# Editing a minibinder against ER membrane protein complex subunit 2

The target is subunit 2 of the ER membrane protein complex from the fungal group Leotiomyceta, and the sequence may cover only one domain.

Target sequence: MWRLANQKKPIHKRRVALLRSTGKAAEAVAGLTALLDFSPTDAEAWAELADVYLEQGLYAQSVYALEEVLLLSPNAWNIHARLGEIEYMAASTAAGGSDAATQKYAAESLKRFCRSIELCDDYLRGFYGLKLVTSFVLKNAGKWPRQKNDSAHSSSRDGAEDFALPDTATVERLGQLATEKLSEIVRRYTAKEAHWSGYDEAEIAAARELLAGEPAAVVR

The site is largely helical, mixing acidic side chains with aromatic and aliphatic ones. Against it lies a 90-residue helical minibinder.

Starting design: MTRAEIEEVIRFLKELKREVPPDVHNYDIVKSQITGLEALPEEDARHAAKRLLARAEGLEREAEEHPGTEFGPFAERFRELIALLRRVLA

Predicted structure:
């Protein structure tokens, strides 16, 4: 039994690839779910399931699939950043259908990017995402429902809902931190410094474009 | 597994999440399972519940083998979760 199931895994993955290429997303989800029943530690399959969900705009399902990847690899800073990106997309497109849902997605997105940069302190996508979400929060928070008891947010974390946005001053500091780190990465990459040459040029170009809208005081 | 039974599991997990400190791995496990059970249709939620049962059984064994660990205070809660999941998956 075990040997037959293991021998069929490459066949199942090829079938899923065909289903995706022909636009049969529901059948691809079913195939990936069946695969994951036999191989629940297959991080690649979880990540593919997340992508299939995201292609359909199913943000909550995509988040779930990547959270399963994180249970397998808790320190994967790239997956934390990817979750931040998905939740930012959900917030920025108003996918939750209300200002309260948008606020929750933005708060989760911020938390994910913060975790990503804690785990990898020179991860460009983490700081890029942090800059995007902090800017989004500062621009839009006035439209959102007030969070309960901002002054007691520490005690509410012990017995309340999953998360709340930090205060405006903290969001501003996080955005400034992202700007400063992105500026450092771009400068050192452009100067061709050792240990700073491994970045993707397209991501560097995006960071330069983002920074072009910031005060010049932090650029060196 | 019916939507009502899924909601019963979700309620249990939400209560458990309030008991778990937010900076430990068990919090993330509980949070991800709530996300899945809330978002997934019934047939996919049954698959998620089966995986959660296996995970809960592992956590309960760890608590028994290493009672001084972060799992120790939650051993009884894991046993309650296991019993609930076995009932709804039967």
């Amino acid at each position: 039994m075990w040997r037959l199931a293991n021998q069929k895994k490459p066949i199942h993955k090829r079938r899923v690839a065909l289903l995706r290429s022909t636009g049969k997303a529901a059948e691809a989800v079913a195939g990936l779910t069946a695969l994951l029943d036999f191989s629940p530690t297959d991080a690649e399959a979880w990540a593919e399931l997340a992508d299939v969900y995201l292609e359909q705009g199913l943000y909550a399902q995509s988040v779930y699939a990547l959270e399963e990847v994180l249970l397998l690899s808790p320190n994967a800073w790239n997956i934390h950043a990817r979750l931040g990106e998905i939740e930012y997309m959900a917030a920025s497109t108003a996918a939750g259908g209300s200002d309260a849902a948008t606020q929750k997605y933005a708060a989760e997105s911020l938390k994910r990017f913060c975790r990503s940069i804690e785990l990898c302190d020179d991860y460009l996508r983490g700081f890029y995402g942090l800059k995007l979400v902090t800017s989004f929060v500062l621009k839009n928070a006035g439209k959102w429902p007030r969070q309960k008891n901002d002054s007691a947010h520490s005690s509410s974390r012990d017995g309340a809902e999953d998360f709340a946005l930090p205060d405006t001053a903290t969001v501003e500091r996080l955005g400034q931190l992202a700007t400063e780190k992105l500026s450092e990465i771009v400068r050192r990459y452009t100067a061709k410094e050792a240990h700073w040459s491994g970045y993707d040029e397209a991501e560097i170009a995006a960071a330069r474009e983002l920074l072009a809208g910031e005060p010049a005081a932090v650029v060196r | 597994m019916t939507r009502a039974e899924i909601e019963e599991v979700i309620r249990f997990l939400k209560e458990l999440k309030r008991e778990v400190p937010p900076d430990v791995h068990n919090y993330d496990i509980v949070k991800s399972q709530i996300t899945g059970l809330e978002a997934l249709p019934e047939e996919d939620a049954r698959h998620a519940a089966k995986r959660l049962l296996a995970r809960a059984e592992g956590l309960e064994r760890e608590a028994e083998e290493h009672p001084g660990t972060e799992f120790g205070p939650f051993a009884e809660r894991f046993r309650e979760l296991i019993a609930l999941l076995r009932r709804v998956l039967a």

Every structure and binding effect described here is computed, not measured.

At the start, the binder's second helix runs past target Ala60, Gln61, Tyr64, Glu67, Glu68 and Leu71, while its third reaches target Thr33, Asp37, Trp46, Tyr64 and Glu68. Each candidate is made from, and compared with, the incumbent: the best design so far. Edits always refer to binder residues.

## 1. Thr35His

Binder Thr35, in the second helix, rests against target Tyr64 and hydrogen-bonds to target Glu67. What happens with histidine in its place?

Result: The edit is expected to enhance affinity, and this candidate becomes the incumbent. His35 keeps the hydrogen bond and now packs against Glu67 instead of Tyr64. Its ring may suit the glutamate by offering both a hydrogen-bond donor and a flat surface.

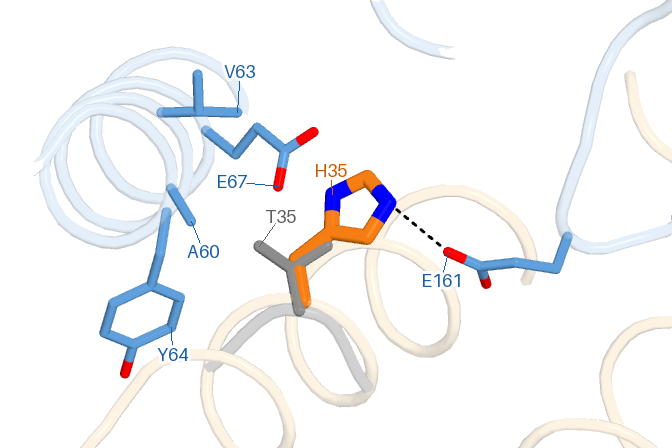
Thr35His near target Tyr64 and Glu67, with the old side chain gray, the new one orange and target residues blue. Each close-up shows one of several predicted models, with close polar atoms joined by dashes; some don't hold up in repeat predictions, and the text doesn't count them.

## 2. Gly36Phe and Leu40Tyr

Binder Gly36, in the second helix, grazes target Tyr64, and Leu40, in the following loop, packs against it. How do aromatic rings fare at both positions?

Result: The pair is predicted to be strongly deleterious. No reliable bound arrangement emerges. Crowding around Tyr64 is plausible, but this candidate cannot separate the edits.

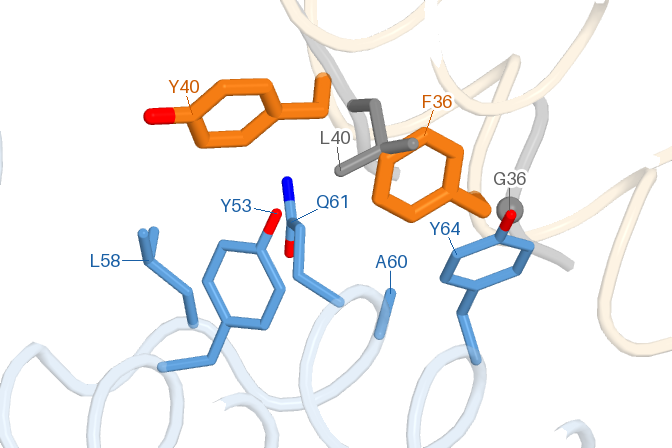
Gly36Phe and Leu40Tyr with target Tyr53, Gln61 and Tyr64.

## 3. Tyr27Lys

Binder Tyr27, in the second helix, has no lasting contact with the target. What does a positive charge do here?

Result: By the model, this candidate is much less likely to bind. Lys27 finds no steady partner either, and binder His25 loses its packing against target Leu71. The tyrosine may help position this end of the helix, though the contacts do not fully explain so large an effect.

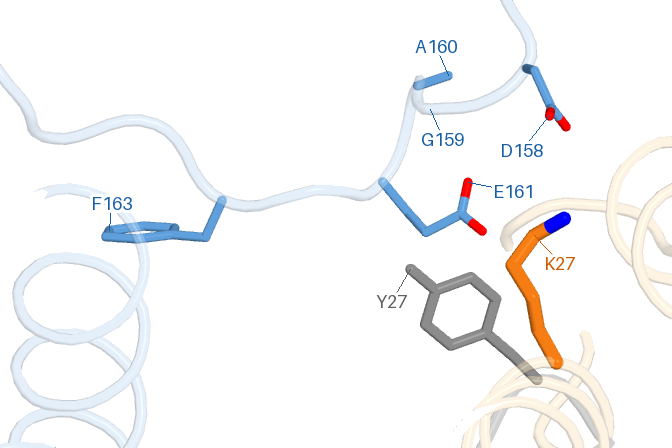
Tyr27Lys near target Asp158, Glu161 and Phe163.

## 4. Gly36Phe

Binder Gly36 only brushes target Tyr64. What does phenylalanine do here when Leu40 stays?

Result: The edit is expected to reduce affinity sharply. The binder has no dependable placement, so this edit alone suffices for an outcome like candidate 2's. Glycine, lacking a side chain, probably lets the helix lie close to the target.

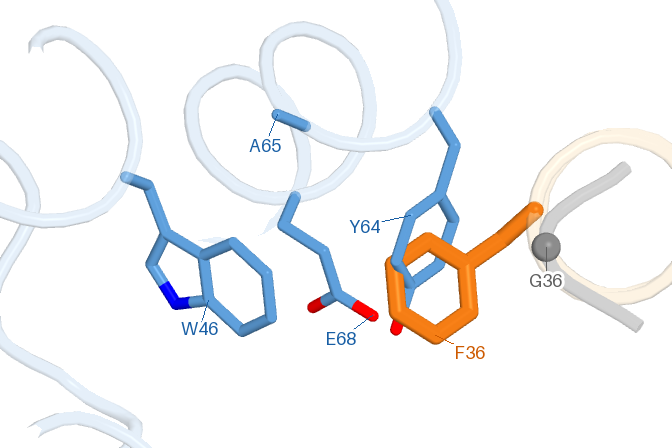
Gly36Phe laid onto the earlier design's pose, with target Trp46, Tyr64 and Glu68.

## 5. Ala39Gln

Binder Ala39, late in the second helix, sits against target Ala60 and Gln61, with a backbone hydrogen bond to the latter. How does a longer, polar side chain compare?

Result: Glutamine is predicted to be highly deleterious. The model cannot place the binder with confidence. A methyl group probably fits this close approach, whereas glutamine may push the backbone away from its partner.

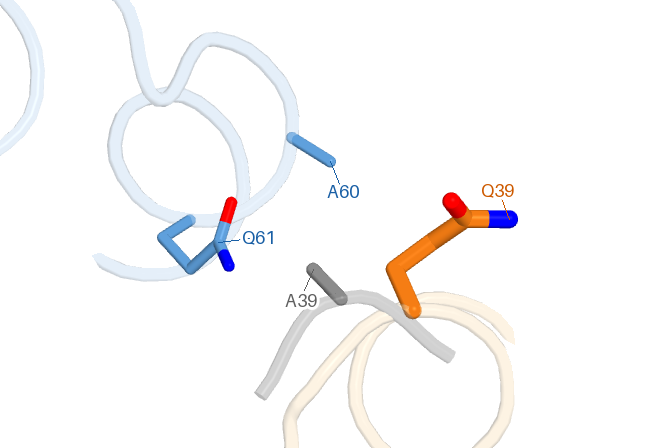
Ala39Gln beside target Ala60 and Gln61.

## 6. Val24Thr and Ala83Glu

Neither binder Val24, in a loop, nor Ala83, in the fourth helix, steadily touches the target. What follows from making both more polar?

Result: The candidate is more likely to bind, by the model, and becomes the incumbent, carrying both edits forward with His35. Neither new residue makes a steady target contact, so the contacts leave the gain unexplained, and neither edit can take individual credit.

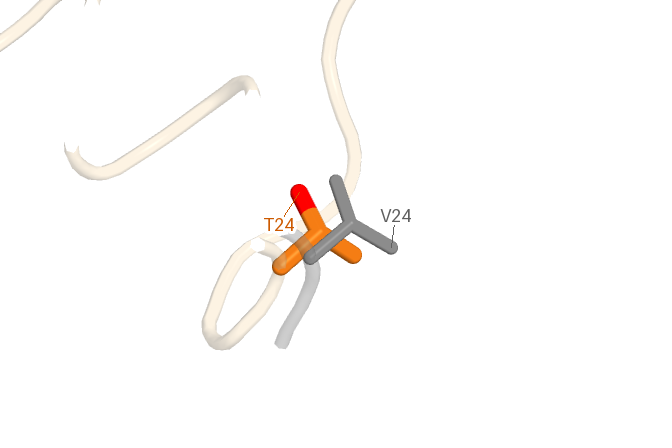
Val24Thr, with no target residue close enough to be drawn.

## 7. Lys17Arg and Asp44Phe

In the incumbent, Lys17 of the first helix grazes target Ala160, and Asp44 of the third lightly touches target Val29 and Tyr53. What do arginine and phenylalanine bring?

Result: Together they are predicted to be neutral, and the incumbent stays. Arg17 packs against target Glu161 and forms a salt bridge with it, while Phe44 lies on target Val29, Ala30 and Thr33. New contacts need not raise predicted affinity.

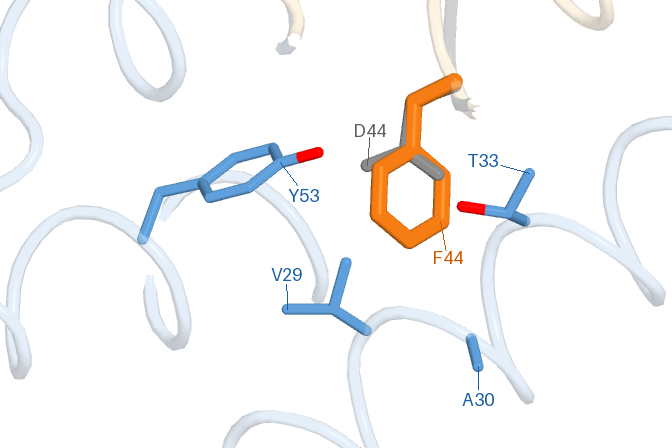
Asp44Phe with target Val29, Ala30, Thr33 and Tyr53.

## 8. Thr2Ser and Asp44Phe

Binder Thr2, in the opening loop, has no steady target partner, and Asp44 just reaches target Val29 and Tyr53. How does this pairing compare?

Result: Affinity is expected to stay about the same. Ser2 gains no partner, and Phe44 again covers target Val29, Ala30 and Thr33. Serine preserves threonine's hydroxyl, so it probably disturbs little.

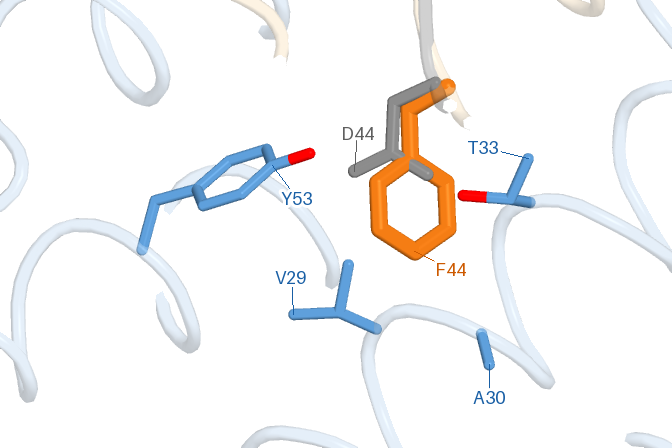
Asp44Phe beside target Val29, Ala30 and Thr33.

## 9. Asp44Phe

Binder Asp44 skims target Val29 and Tyr53. What does phenylalanine do with no accompanying edit?

Result: By the model, this candidate is about as likely to bind as the incumbent, which remains. The ring occupies the same patch of target Val29, Ala30 and Thr33. Perhaps this peripheral packing buries too little surface to matter.

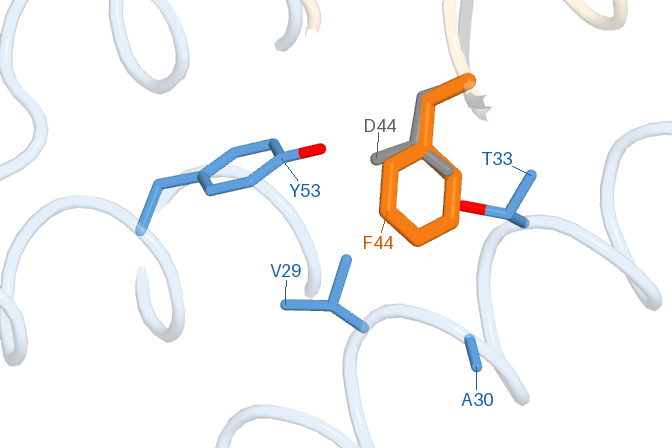
Asp44Phe and the neighboring target residues Val29, Thr33 and Tyr53.

## 10. Thr2Ser and Lys17Arg

Binder Thr2 lacks steady target contact, and Lys17 brushes target Ala160. What comes of these two conservative edits together?

Result: The combination is predicted to be neutral. Ser2 still has no partner, and Arg17 merely grazes target Arg157. The salt bridge of candidate 7 does not recur, suggesting that it is not a fixed feature.

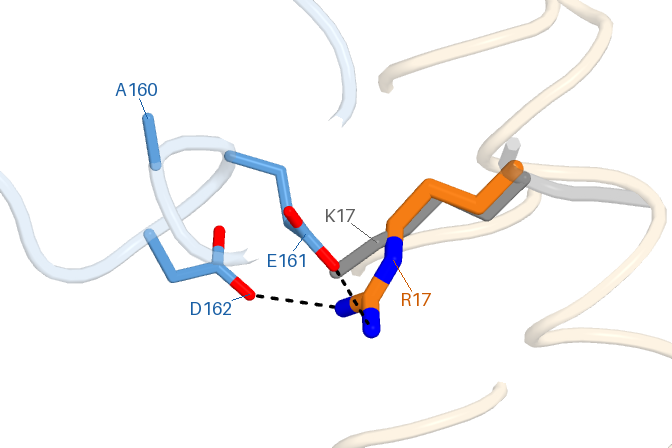
Lys17Arg near target Ala160, Glu161 and Asp162.

## 11. Lys17Arg

Binder Lys17 makes only glancing contact with target Ala160. How does arginine fare alone?

Result: Little change in affinity is expected, and the incumbent holds. Arg17 now hydrogen-bonds to the backbone of target Gly159, while binder Lys31 comes near the like-charged target Arg112. Arginine's shifting partners suggest a loosely defined edge of the interface.

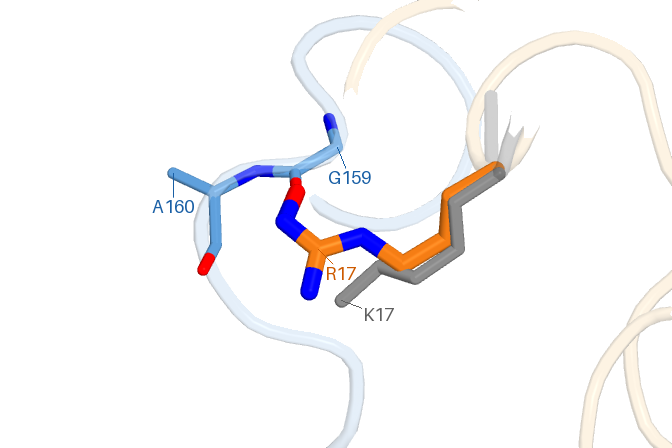
Lys17Arg beside target Gly159 and Ala160.

## 12. Ala48Gly and Arg55Trp

In the binder's third helix, Ala48 lightly touches target Tyr64, and Arg55 forms a salt bridge with target Glu68. What do glycine and tryptophan do here?

Result: These edits are expected to reduce affinity greatly. No trustworthy complex is predicted. Tryptophan cannot make the salt bridge, and glycine tends to destabilize helices, so either or both could be responsible.

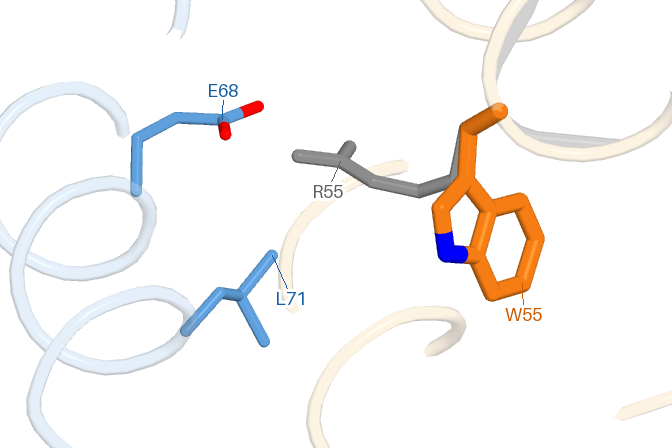
Arg55Trp laid onto the earlier design's pose, with target Glu68 and Leu71.

## 13. Val9Ile

Binder Val9, in the first helix, has no persistent target contact. What difference does an extra carbon make?

Result: The prediction is neutral, so the edit is not kept. Ile9 also lacks a target partner, and the binder presumably accommodates either of these similar branched side chains.

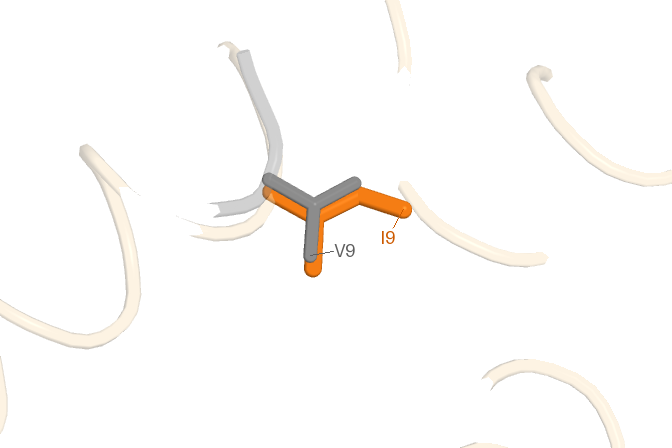
Val9Ile, with no target residue near enough to show.

## 14. Gly36Phe

Binder Gly36 still grazes target Tyr64, but the incumbent now carries Thr24 and Glu83. How does phenylalanine fare in this background?

Result: The candidate is far less likely to bind, by the model. Its placement is again uncertain, supporting the inference that there is too little room here for a ring.

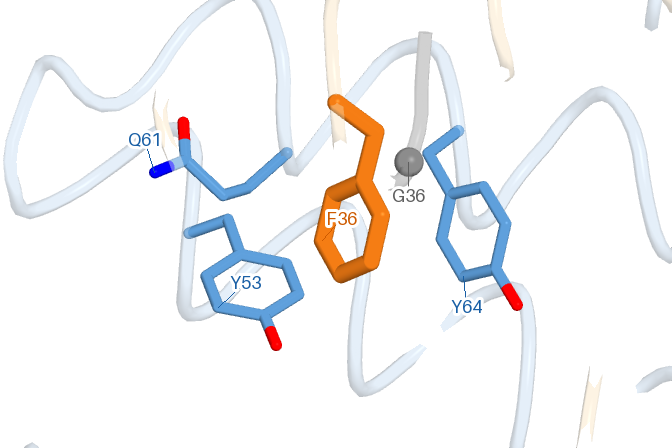
Gly36Phe with target Tyr53, Gln61 and Tyr64.

## 15. Ser32Lys and Gly36Tyr

Binder Ser32 packs against target Glu67, a helical turn from where Gly36 brushes target Tyr64. What happens with lysine and tyrosine at these positions?

Result: A large reduction in affinity is expected. The binder finds no convincing seat. Tyrosine probably crowds position 36 as phenylalanine appears to, so the lysine's share is unknown.

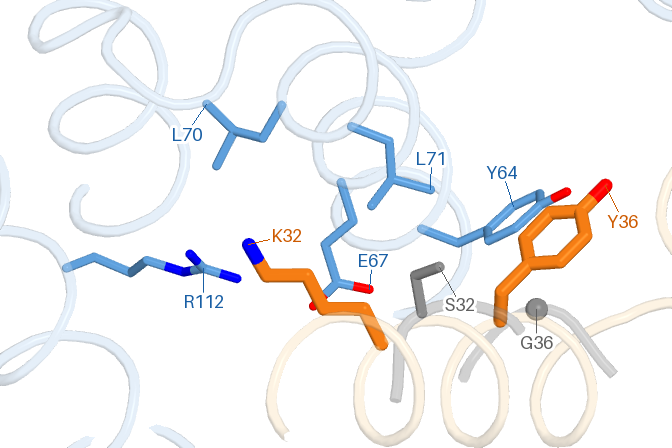
Ser32Lys and Gly36Tyr laid onto the earlier design's pose, with target Tyr64, Glu67 and Leu71.

## 16. Ser32Glu and Leu40Asn

Binder Ser32 lies against target Glu67, and Leu40 against target Tyr64. How do an acid and an amide compare?

Result: The model predicts the pair to be severely deleterious. No bound arrangement is well supported. Glutamate adds length and negative charge beside Glu67, while asparagine gives up a hydrophobic partner for Tyr64. Their effects cannot be separated.

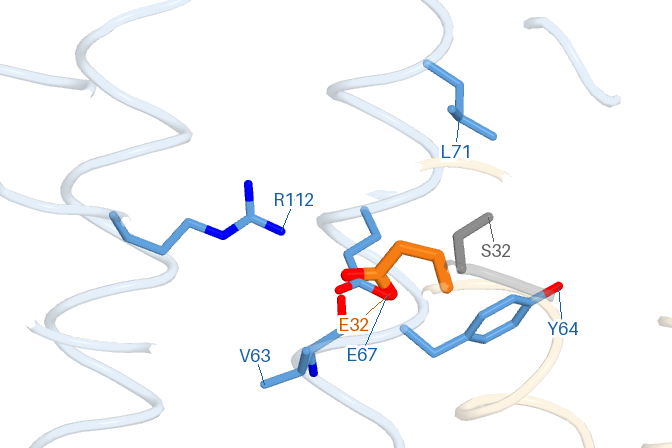
Ser32Glu laid onto the earlier design's pose, with target Tyr64, Glu67 and Leu71.

## 17. Ser32Arg

Binder Ser32 rests on the acidic target Glu67. What does arginine do as the only edit?

Result: By the model, binding becomes much less likely. Despite the complementary charge, no reliable complex appears. Lysine, glutamate and arginine are all long, so limited space fits the candidates at this position better than the sign of the charge does, although only arginine is tested alone.

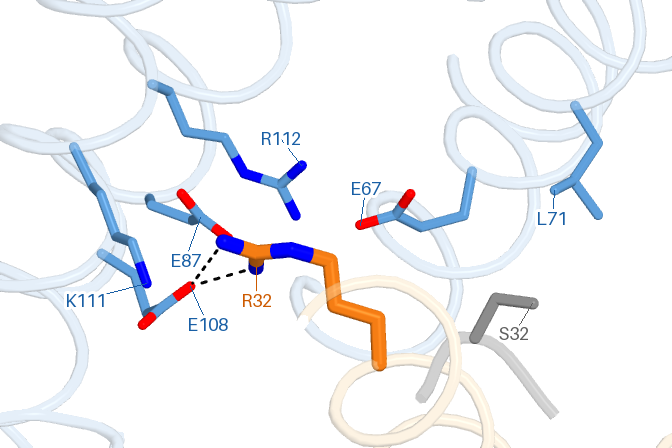
Ser32Arg with target Glu67, Leu71, Glu108 and Arg112.

## 18. Arg18Trp and Leu40Val

Binder Arg18, in the first helix, packs against target Arg157 and hydrogen-bonds to its backbone, while Leu40 leans on target Tyr64. What follows from tryptophan and valine?

Result: The pair is expected to reduce affinity substantially. The binder's position is left unresolved. Tryptophan may forfeit the hydrogen bond, and valine may pack differently against Tyr64, but neither edit is isolated.

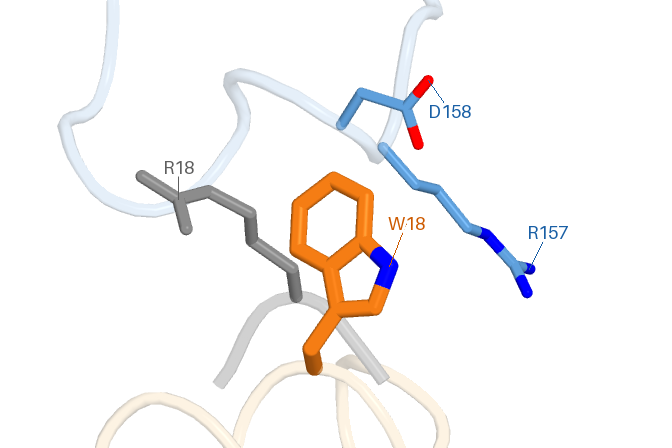
Arg18Trp beside target Arg157 and Asp158.

## The overall best design

Candidate 6 is the best, carrying Val24Thr, Thr35His and Ala83Glu. By the model it is far more likely to bind than the starting design, and its interface is confidently predicted.

Final design: MTRAEIEEVIRFLKELKREVPPDTHNYDIVKSQIHGLEALPEEDARHAAKRLLARAEGLEREAEEHPGTEFGPFAERFRELIELLRRVLA

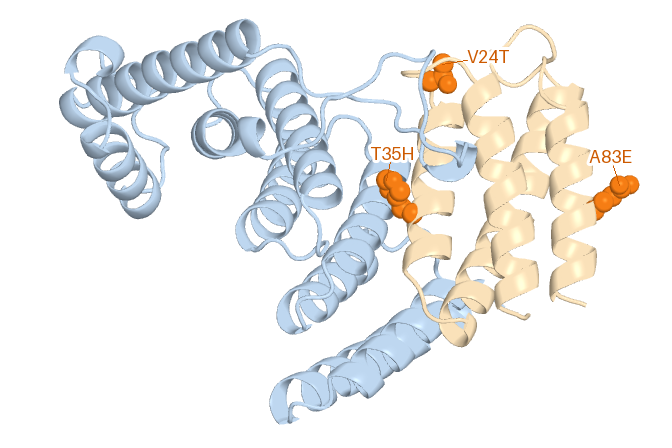
The final complex, with the target pale blue, the binder pale orange and side chains that differ from the start shown as orange spheres.

## What this target wants from a binder

The predictions favor a second helix that lies close to the target, with small binder residues at Ser32, Gly36 and Ala39. They prefer histidine to threonine at 35, against target Glu67. Binder Ile29 and Leu40 supply hydrophobic packing on target Leu71 and Tyr64. Every candidate replacing Leu40 is predicted to be much worse, though each also carries another edit.

Polar partners complete the modelled interface, mostly without individual tests. Binder Lys31, Arg51 and Arg55 form salt bridges with target Glu108, Asp37 and Glu68, respectively. Binder Gln33 hydrogen-bonds to target Glu68, and binder His47 to target Asp37. Binder Lys14 and Arg18 reach the backbone of target Asp158 and Arg157, while binder Tyr27 hydrogen-bonds to target Asp162 in the final design.

The predictions also favor Thr24 and Glu83 together, for reasons the contacts do not reveal, and are indifferent to the edits tried at binder positions 2, 9, 17 and 44. They argue against lysine at 27, long side chains at 32, rings at 36 and glutamine at 39. Where the second helix meets this target, they favor a close fit over added bulk.